Substitutions in a minibinder against holo-[acyl-carrier-protein] synthase

The target was bacterial holo-[acyl-carrier-protein] synthase.

Target sequence: MYKIGVDIVNVSRIKKAILNNEYFLKKVFSEKEIEYCEKRKNKYESYSARFAAKEAYLKAIGTGIVDINLNKIEIVNLESGKPNLYVNDEMIDGDVSLSHTEDTAIAYVIIKSSI

Starting minibinder sequence: SKEIELTLEVLDDYEAVFSLPQGRRLFKIARKNVAAYLKEKGLKEVSETALDEIFLRSYREVFGEEAYQKKIAQ

All structures and outcomes described here were predicted by computation, and none was measured.

Round 1 made two substitutions in the starting design, which served as the first parent: glutamate 9 to aspartate and leucine 51 to isoleucine. Predicted affinity was far lower. In the parent, Glu9 in helix 1 only grazed target Asn21, while Leu51 in helix 3 lay against target Tyr23. The variant could not be placed reliably on the target. Aspartate and isoleucine both favor helices less than the residues they replaced, which may have mattered, but their effects could not be separated.

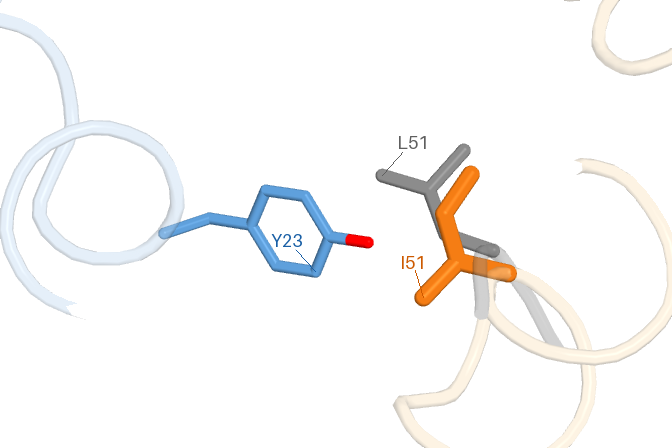
Leucine 51 to isoleucine beside target Tyr23, with the variant laid onto the parent's pose, the old side chain in gray, the new one in orange and the target in blue. These views use one predicted model apiece and draw its polar contacts as dashes; a bond that most other predictions lack is treated as absent in the text.

Round 2 changed tyrosine 14 to phenylalanine, for a large predicted loss. From helix 1, Tyr14 had nestled among target Tyr23, Phe24, Val28 and Ile68, and the variant had no dependable bound structure. Phenylalanine keeps the ring and lacks only the hydroxyl, so these packing contacts did not explain the loss.

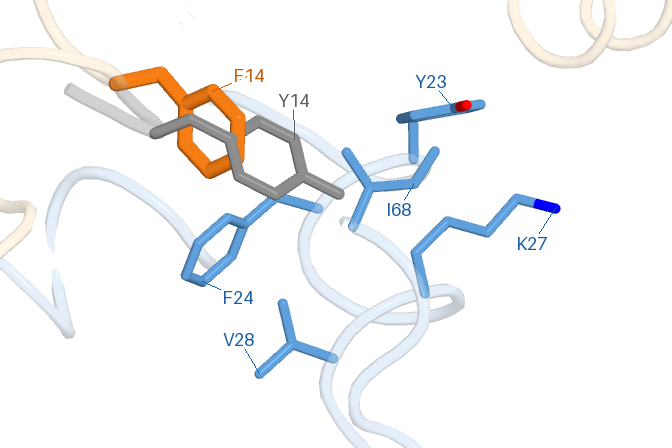
Tyrosine 14 to phenylalanine, overlaid on the parent's pose among target Tyr23, Phe24, Val28 and Ile68.

In round 3, valine 10 to tyrosine was paired with valine 17 to glutamate, and the design ranked far worse. Both positions lay in helix 1. Val10 had touched target Asn21 and Tyr23, whereas tyrosine reached only Asn21. Val17 had sat against target Arg13, Ile14, Phe24 and Phe51. Glutamate formed a salt bridge with that arginine but lost Phe24, and binder Asp13 came away from target Ala17. Placing a charge in so nonpolar a site plausibly cost more than the salt bridge returned, although the tyrosine may have shared the blame.

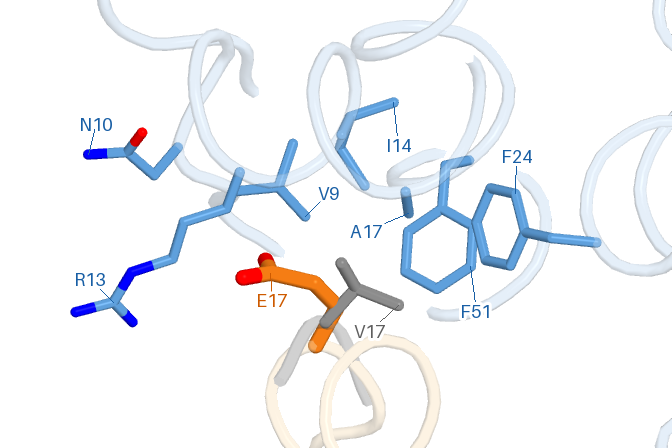
Valine 17 to glutamate, with target Arg13, Ile14, Phe24 and Phe51.

Round 4, leucine 6 to phenylalanine, was predicted to diminish binding greatly. Leu6, in the loop before helix 1, had rested on target Tyr23. No trustworthy placement emerged for the variant, so a poor fit of the larger, rigid ring was only a possible explanation.

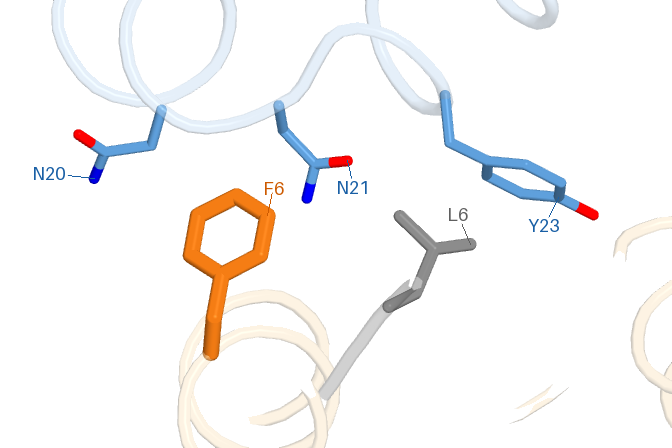
Leucine 6 to phenylalanine, superimposed on the parent's pose near target Asn20, Asn21 and Tyr23.

Round 5 changed tyrosine 59 to asparagine, and predicted affinity was again much lower. Tyr59 in helix 3 had covered Ile65 and Asp67 in a target loop. The variant's binding mode was uncertain, but a short, polar amide would probably leave bare much of the surface that the ring had spanned.

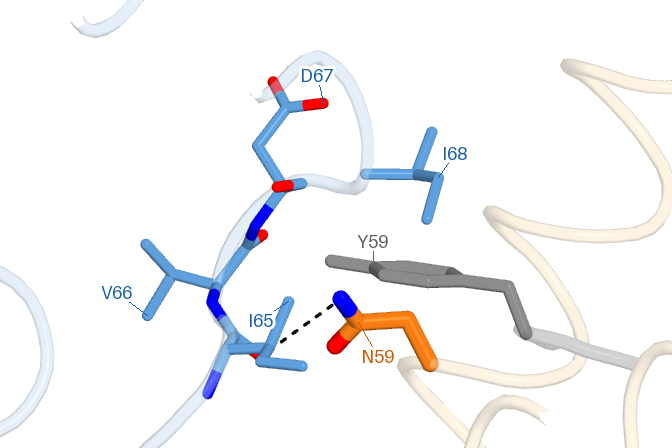
Tyrosine 59 to asparagine, with target Ile65, Val66, Asp67 and Ile68.

Glutamine 22 to phenylalanine, in round 6, was predicted to be harmless but brought no gain, so the parent was retained. Old and new side chains alike leaned from helix 2 onto target Gly64. The ring found no further partner, which suggested that extra nonpolar surface had little to do here.

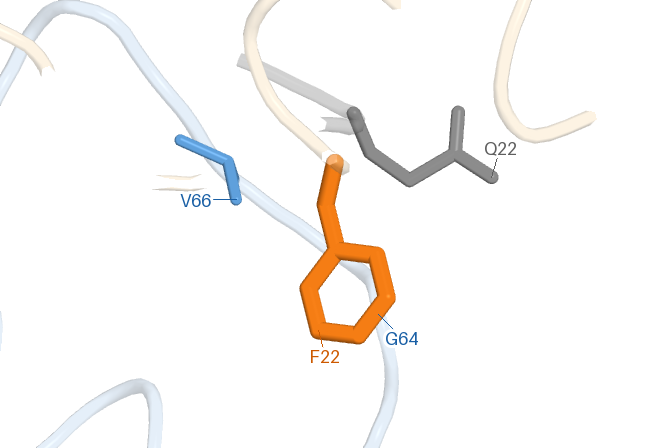
Glutamine 22 to phenylalanine, near target Gly64 and Val66.

Round 7 converted aspartate 52 to methionine and ranked far worse. In helix 3, Asp52 had made a hydrogen bond to target Tyr23 and a salt bridge with target Lys27. The variant gave no reliable complex to inspect. Methionine is uncharged and a poor hydrogen-bond partner, so the loss of those polar links was the likely cause.

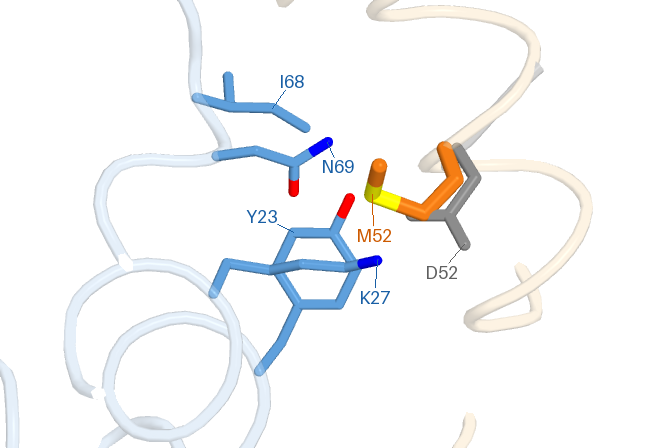
Aspartate 52 to methionine, laid onto the parent's pose with target Tyr23, Lys27, Ile68 and Asn69.

Round 8 combined valine 10 to serine with leucine 26 to tryptophan, giving a large predicted loss. Val10 had contacted target Asn21 and Tyr23, and Leu26 in helix 2 had contacted target Asp67. Where the new side chains would sit remained unresolved. Serine may have removed useful packing, or tryptophan may have crowded the target loop, but neither was tested alone.

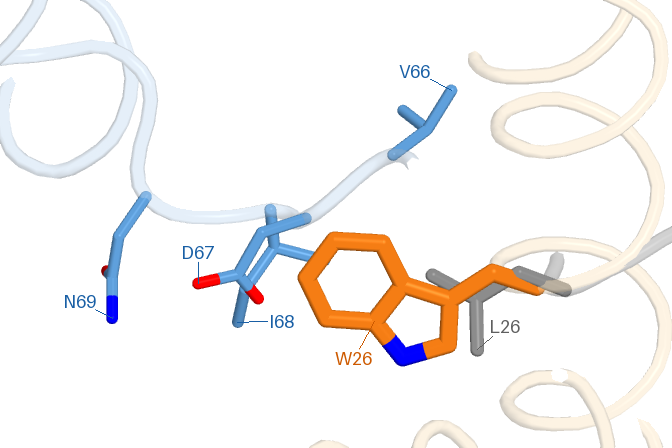
Leucine 26 to tryptophan, overlaid on the parent's pose beside target Val66, Asp67, Ile68 and Asn69.

In round 9, leucine 51 to arginine was predicted to be harmful. Arginine still lay against target Tyr23, but it brought a positive charge close to target Lys27. Binder Asp52 lost its hydrogen bond to Tyr23, and binder Glu48 lost both its contact with that ring and its salt bridge with target Lys26. Repulsion appeared to have unsettled this part of helix 3, and a new contact between binder Ile4 and target Tyr23 did not compensate.

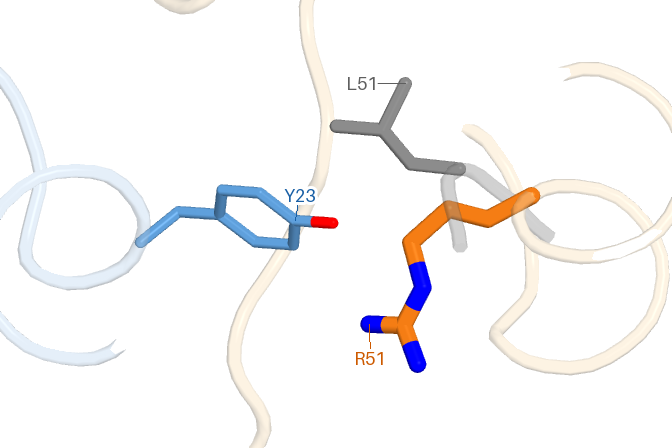
Leucine 51 to arginine, beside target Tyr23.

Round 10 changed lysine 71 to arginine and left predicted affinity about the same. Either residue, in helix 4, touched target Asp67 and formed a salt bridge with it, so the two positive groups seemed interchangeable. Elsewhere, binder Tyr14 gained a hydrogen bond to the backbone of target Ile68, while binder Glu48 lost its salt bridge with target Lys26. The substitution was not kept.

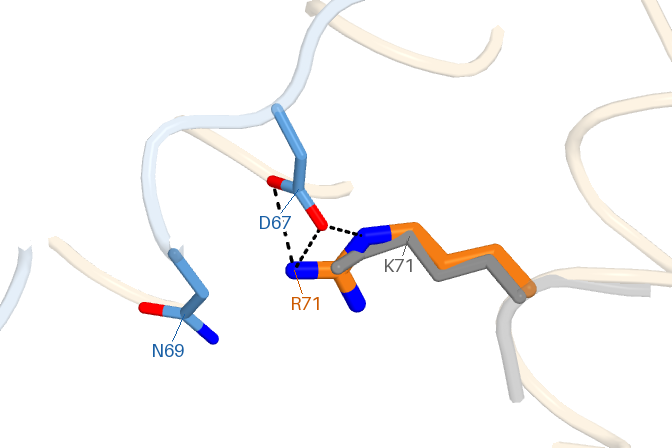
Lysine 71 to arginine, with target Asp67 and Asn69.

Aspartate 13 to leucine, in round 11, ranked worse. Asp13 in helix 1 had rested on target Ala17 and hydrogen-bonded to target Asn21. Leucine touched both, as well as target Asn20, but could not make the hydrogen bond. These amide side chains seemed better served by a polar partner than by wider nonpolar contact.

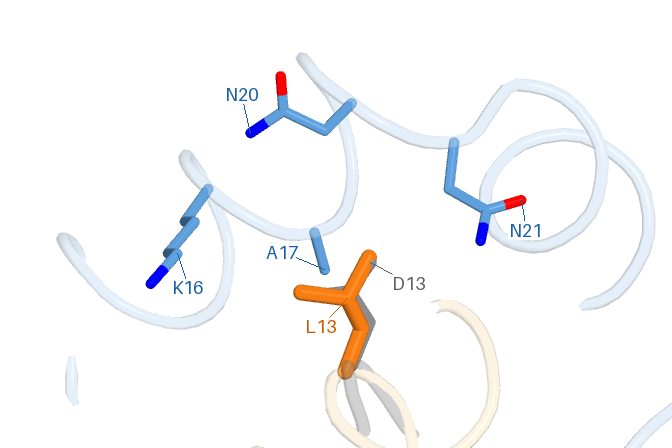
Aspartate 13 to leucine, with target Lys16, Ala17, Asn20 and Asn21.

Round 12, phenylalanine 55 to methionine, was predicted to boost binding, and the variant became the parent. Phe55 in helix 3 had contacted target Tyr23 and Ile68, whereas methionine kept only Ile68. Binder Tyr14 also gained the hydrogen bond to the Ile68 backbone, though that bond had appeared in round 10 without a net benefit. A slimmer, flexible side chain may simply have fitted this space better than the ring.

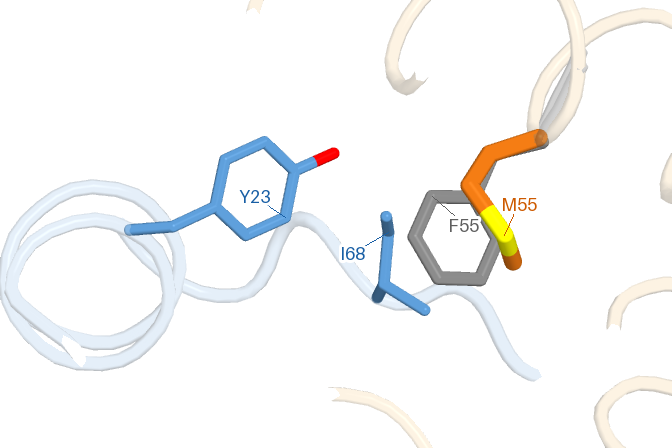
Phenylalanine 55 to methionine, with target Tyr23 and Ile68.

Round 13 changed leucine 51 to phenylalanine, and predicted affinity was higher. Like the leucine, binder Phe51 lay against target Tyr23, while binder Val10 ceased to touch that residue. A broad, uncharged ring may have made a better partner for the tyrosine, perhaps helped by the removal of the neighboring ring at binder position 55. The new parent carried both Phe51 and Met55.

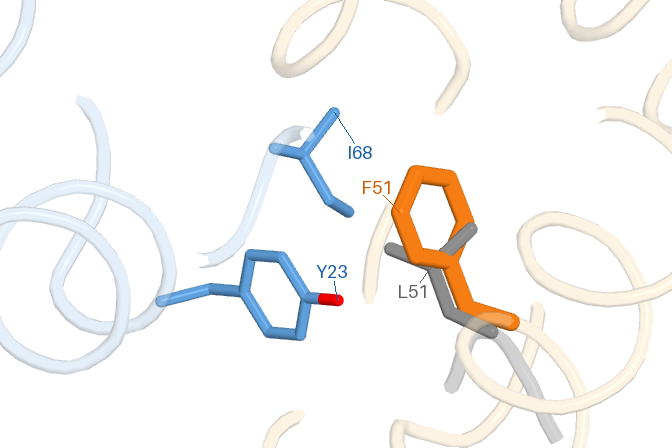
Leucine 51 to phenylalanine, with target Tyr23 and Ile68.

In round 14, methionine 55 to glutamate produced a predicted loss. Glutamate maintained the contact with target Ile68 but set its negative charge near target Asp67. Binder Val10 regained target Tyr23, while binder Asp13 lost the hydrogen bond that it made to target Asn20 in this parent. Repulsion, together with a charge placed against a nonpolar side chain, probably accounted for the result, and Met55 stayed.

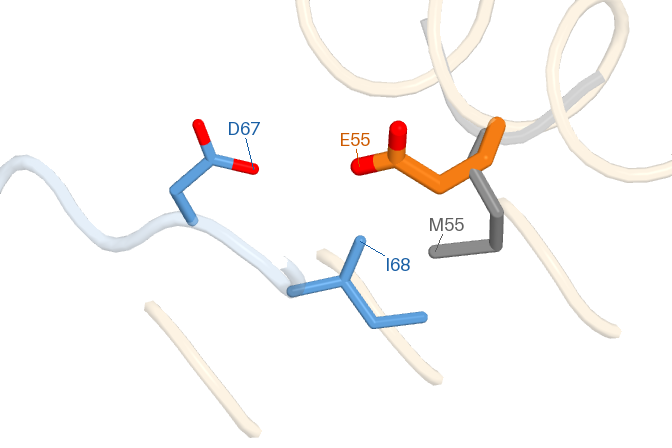
Methionine 55 to glutamate, beside target Asp67 and Ile68.

Round 15 joined valine 10 to glutamine with tyrosine 14 to methionine, and the design ranked about level with the parent. Gln10 exchanged valine's contact with target Asn21 for a hydrogen bond to the backbone of target Asn20. Met14 kept target Phe24 but left Val28 and Ile68, including the backbone hydrogen bond, for Asn21 and Tyr23. Binder Asp13 shifted from target Ala17 to a salt bridge with target Lys16, binder Phe18 reached target Ile68, and binder Glu9 lost a hydrogen bond to target Asn20. Gains and losses apparently balanced, so tyrosine was not indispensable at position 14 in this setting. Neither substitution was carried forward.

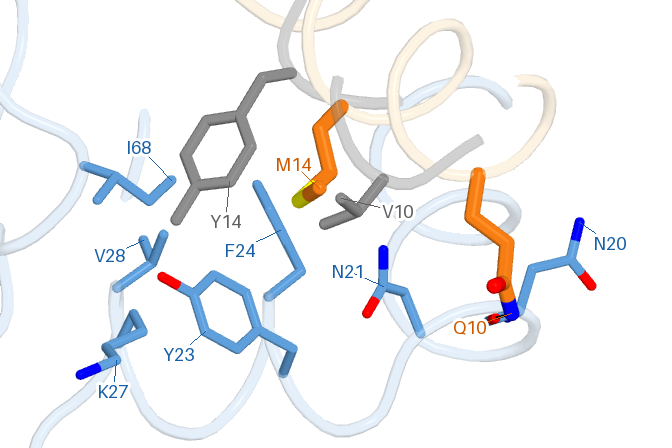
Tyrosine 14 to methionine and valine 10 to glutamine, with target Asn20, Asn21, Tyr23, Phe24, Val28 and Ile68.

Round 16 introduced glutamate 5 to methionine and phenylalanine 27 to methionine, a pair predicted to be helpful. Position 5, in the binder's opening loop, had no lasting target contact before or after. Phe27 in helix 2 had pressed against target Ile68, which methionine only brushed. Binder Ser19 gained a hydrogen bond to target Lys59, but contacts at the substituted positions did not explain the improvement, and neither could be credited alone. Both substitutions entered the parent.

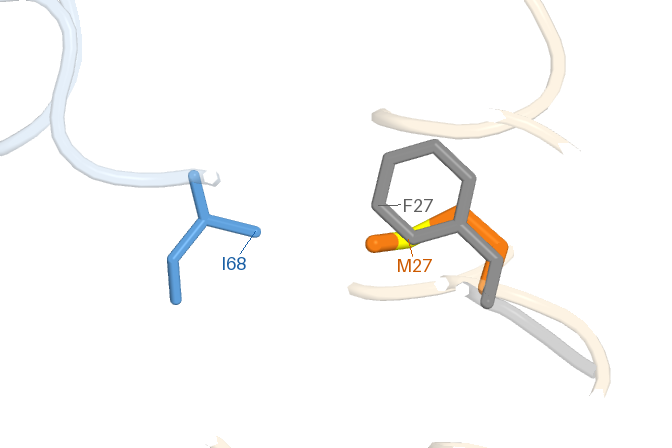
Phenylalanine 27 to methionine, near target Ile68.

Round 17 changed glutamate 9 to tyrosine and valine 10 to histidine, and predicted affinity was far lower. Glu9 had hydrogen-bonded to target Asn20, and Val10 had rested on target Asn21. The variant could not be positioned with any certainty. Adjacent rings may have been too bulky for this stretch of helix 1, although either substitution could have been responsible. The parent was retained.

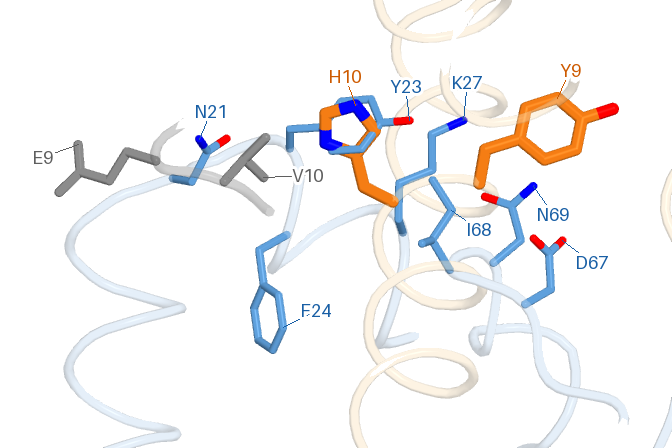
Glutamate 9 to tyrosine and valine 10 to histidine, laid onto the parent's pose with target Asn21, Tyr23, Phe24 and Ile68.

The best design overall came from round 16. It carried Met5, Met27, Phe51 and Met55, ranked far better than the start, and had a confidently predicted interface.

Final sequence: SKEIMLTLEVLDDYEAVFSLPQGRRLMKIARKNVAAYLKEKGLKEVSETAFDEIMLRSYREVFGEEAYQKKIAQ

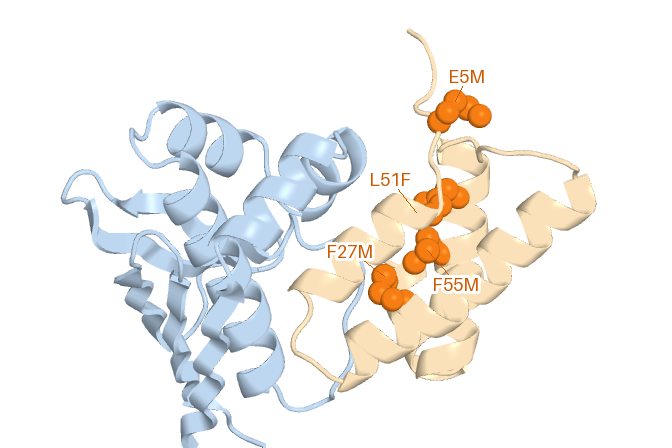
The whole final complex, with the target in pale blue, the binder in pale orange and the side chains that differ from the start as orange spheres.

The predictions favored a binder that met target Tyr23, Phe24 and the loop from Ile65 to Ile68 with well-fitted, uncharged side chains. On the binder, that meant leucine at 6, phenylalanine at 51, methionine at 55, tyrosine at 59 and probably a small nonpolar residue at 17. Tyrosine suited position 14, where methionine was tolerated alongside Gln10, and methionines at 5 and 27 were favored as a pair. Binder Phe18, Leu20 and Phe63 added nonpolar contact around target Val66 but were never varied.

Among polar positions, the predictions favored binder Asp52 facing target Tyr23 and Lys27, and binder Asp13 near target Lys16 and Asn20. Either lysine or arginine served at 71, opposite target Asp67. Binder Ser19, also unvaried, hydrogen-bonded to target Asp7, Glu55 and Lys59. The predictions disfavored a positive charge at binder position 51, a negative charge at 55, phenylalanine at 6 or 14, a short polar residue at 59, and nonpolar replacements for the aspartates at 13 and 52.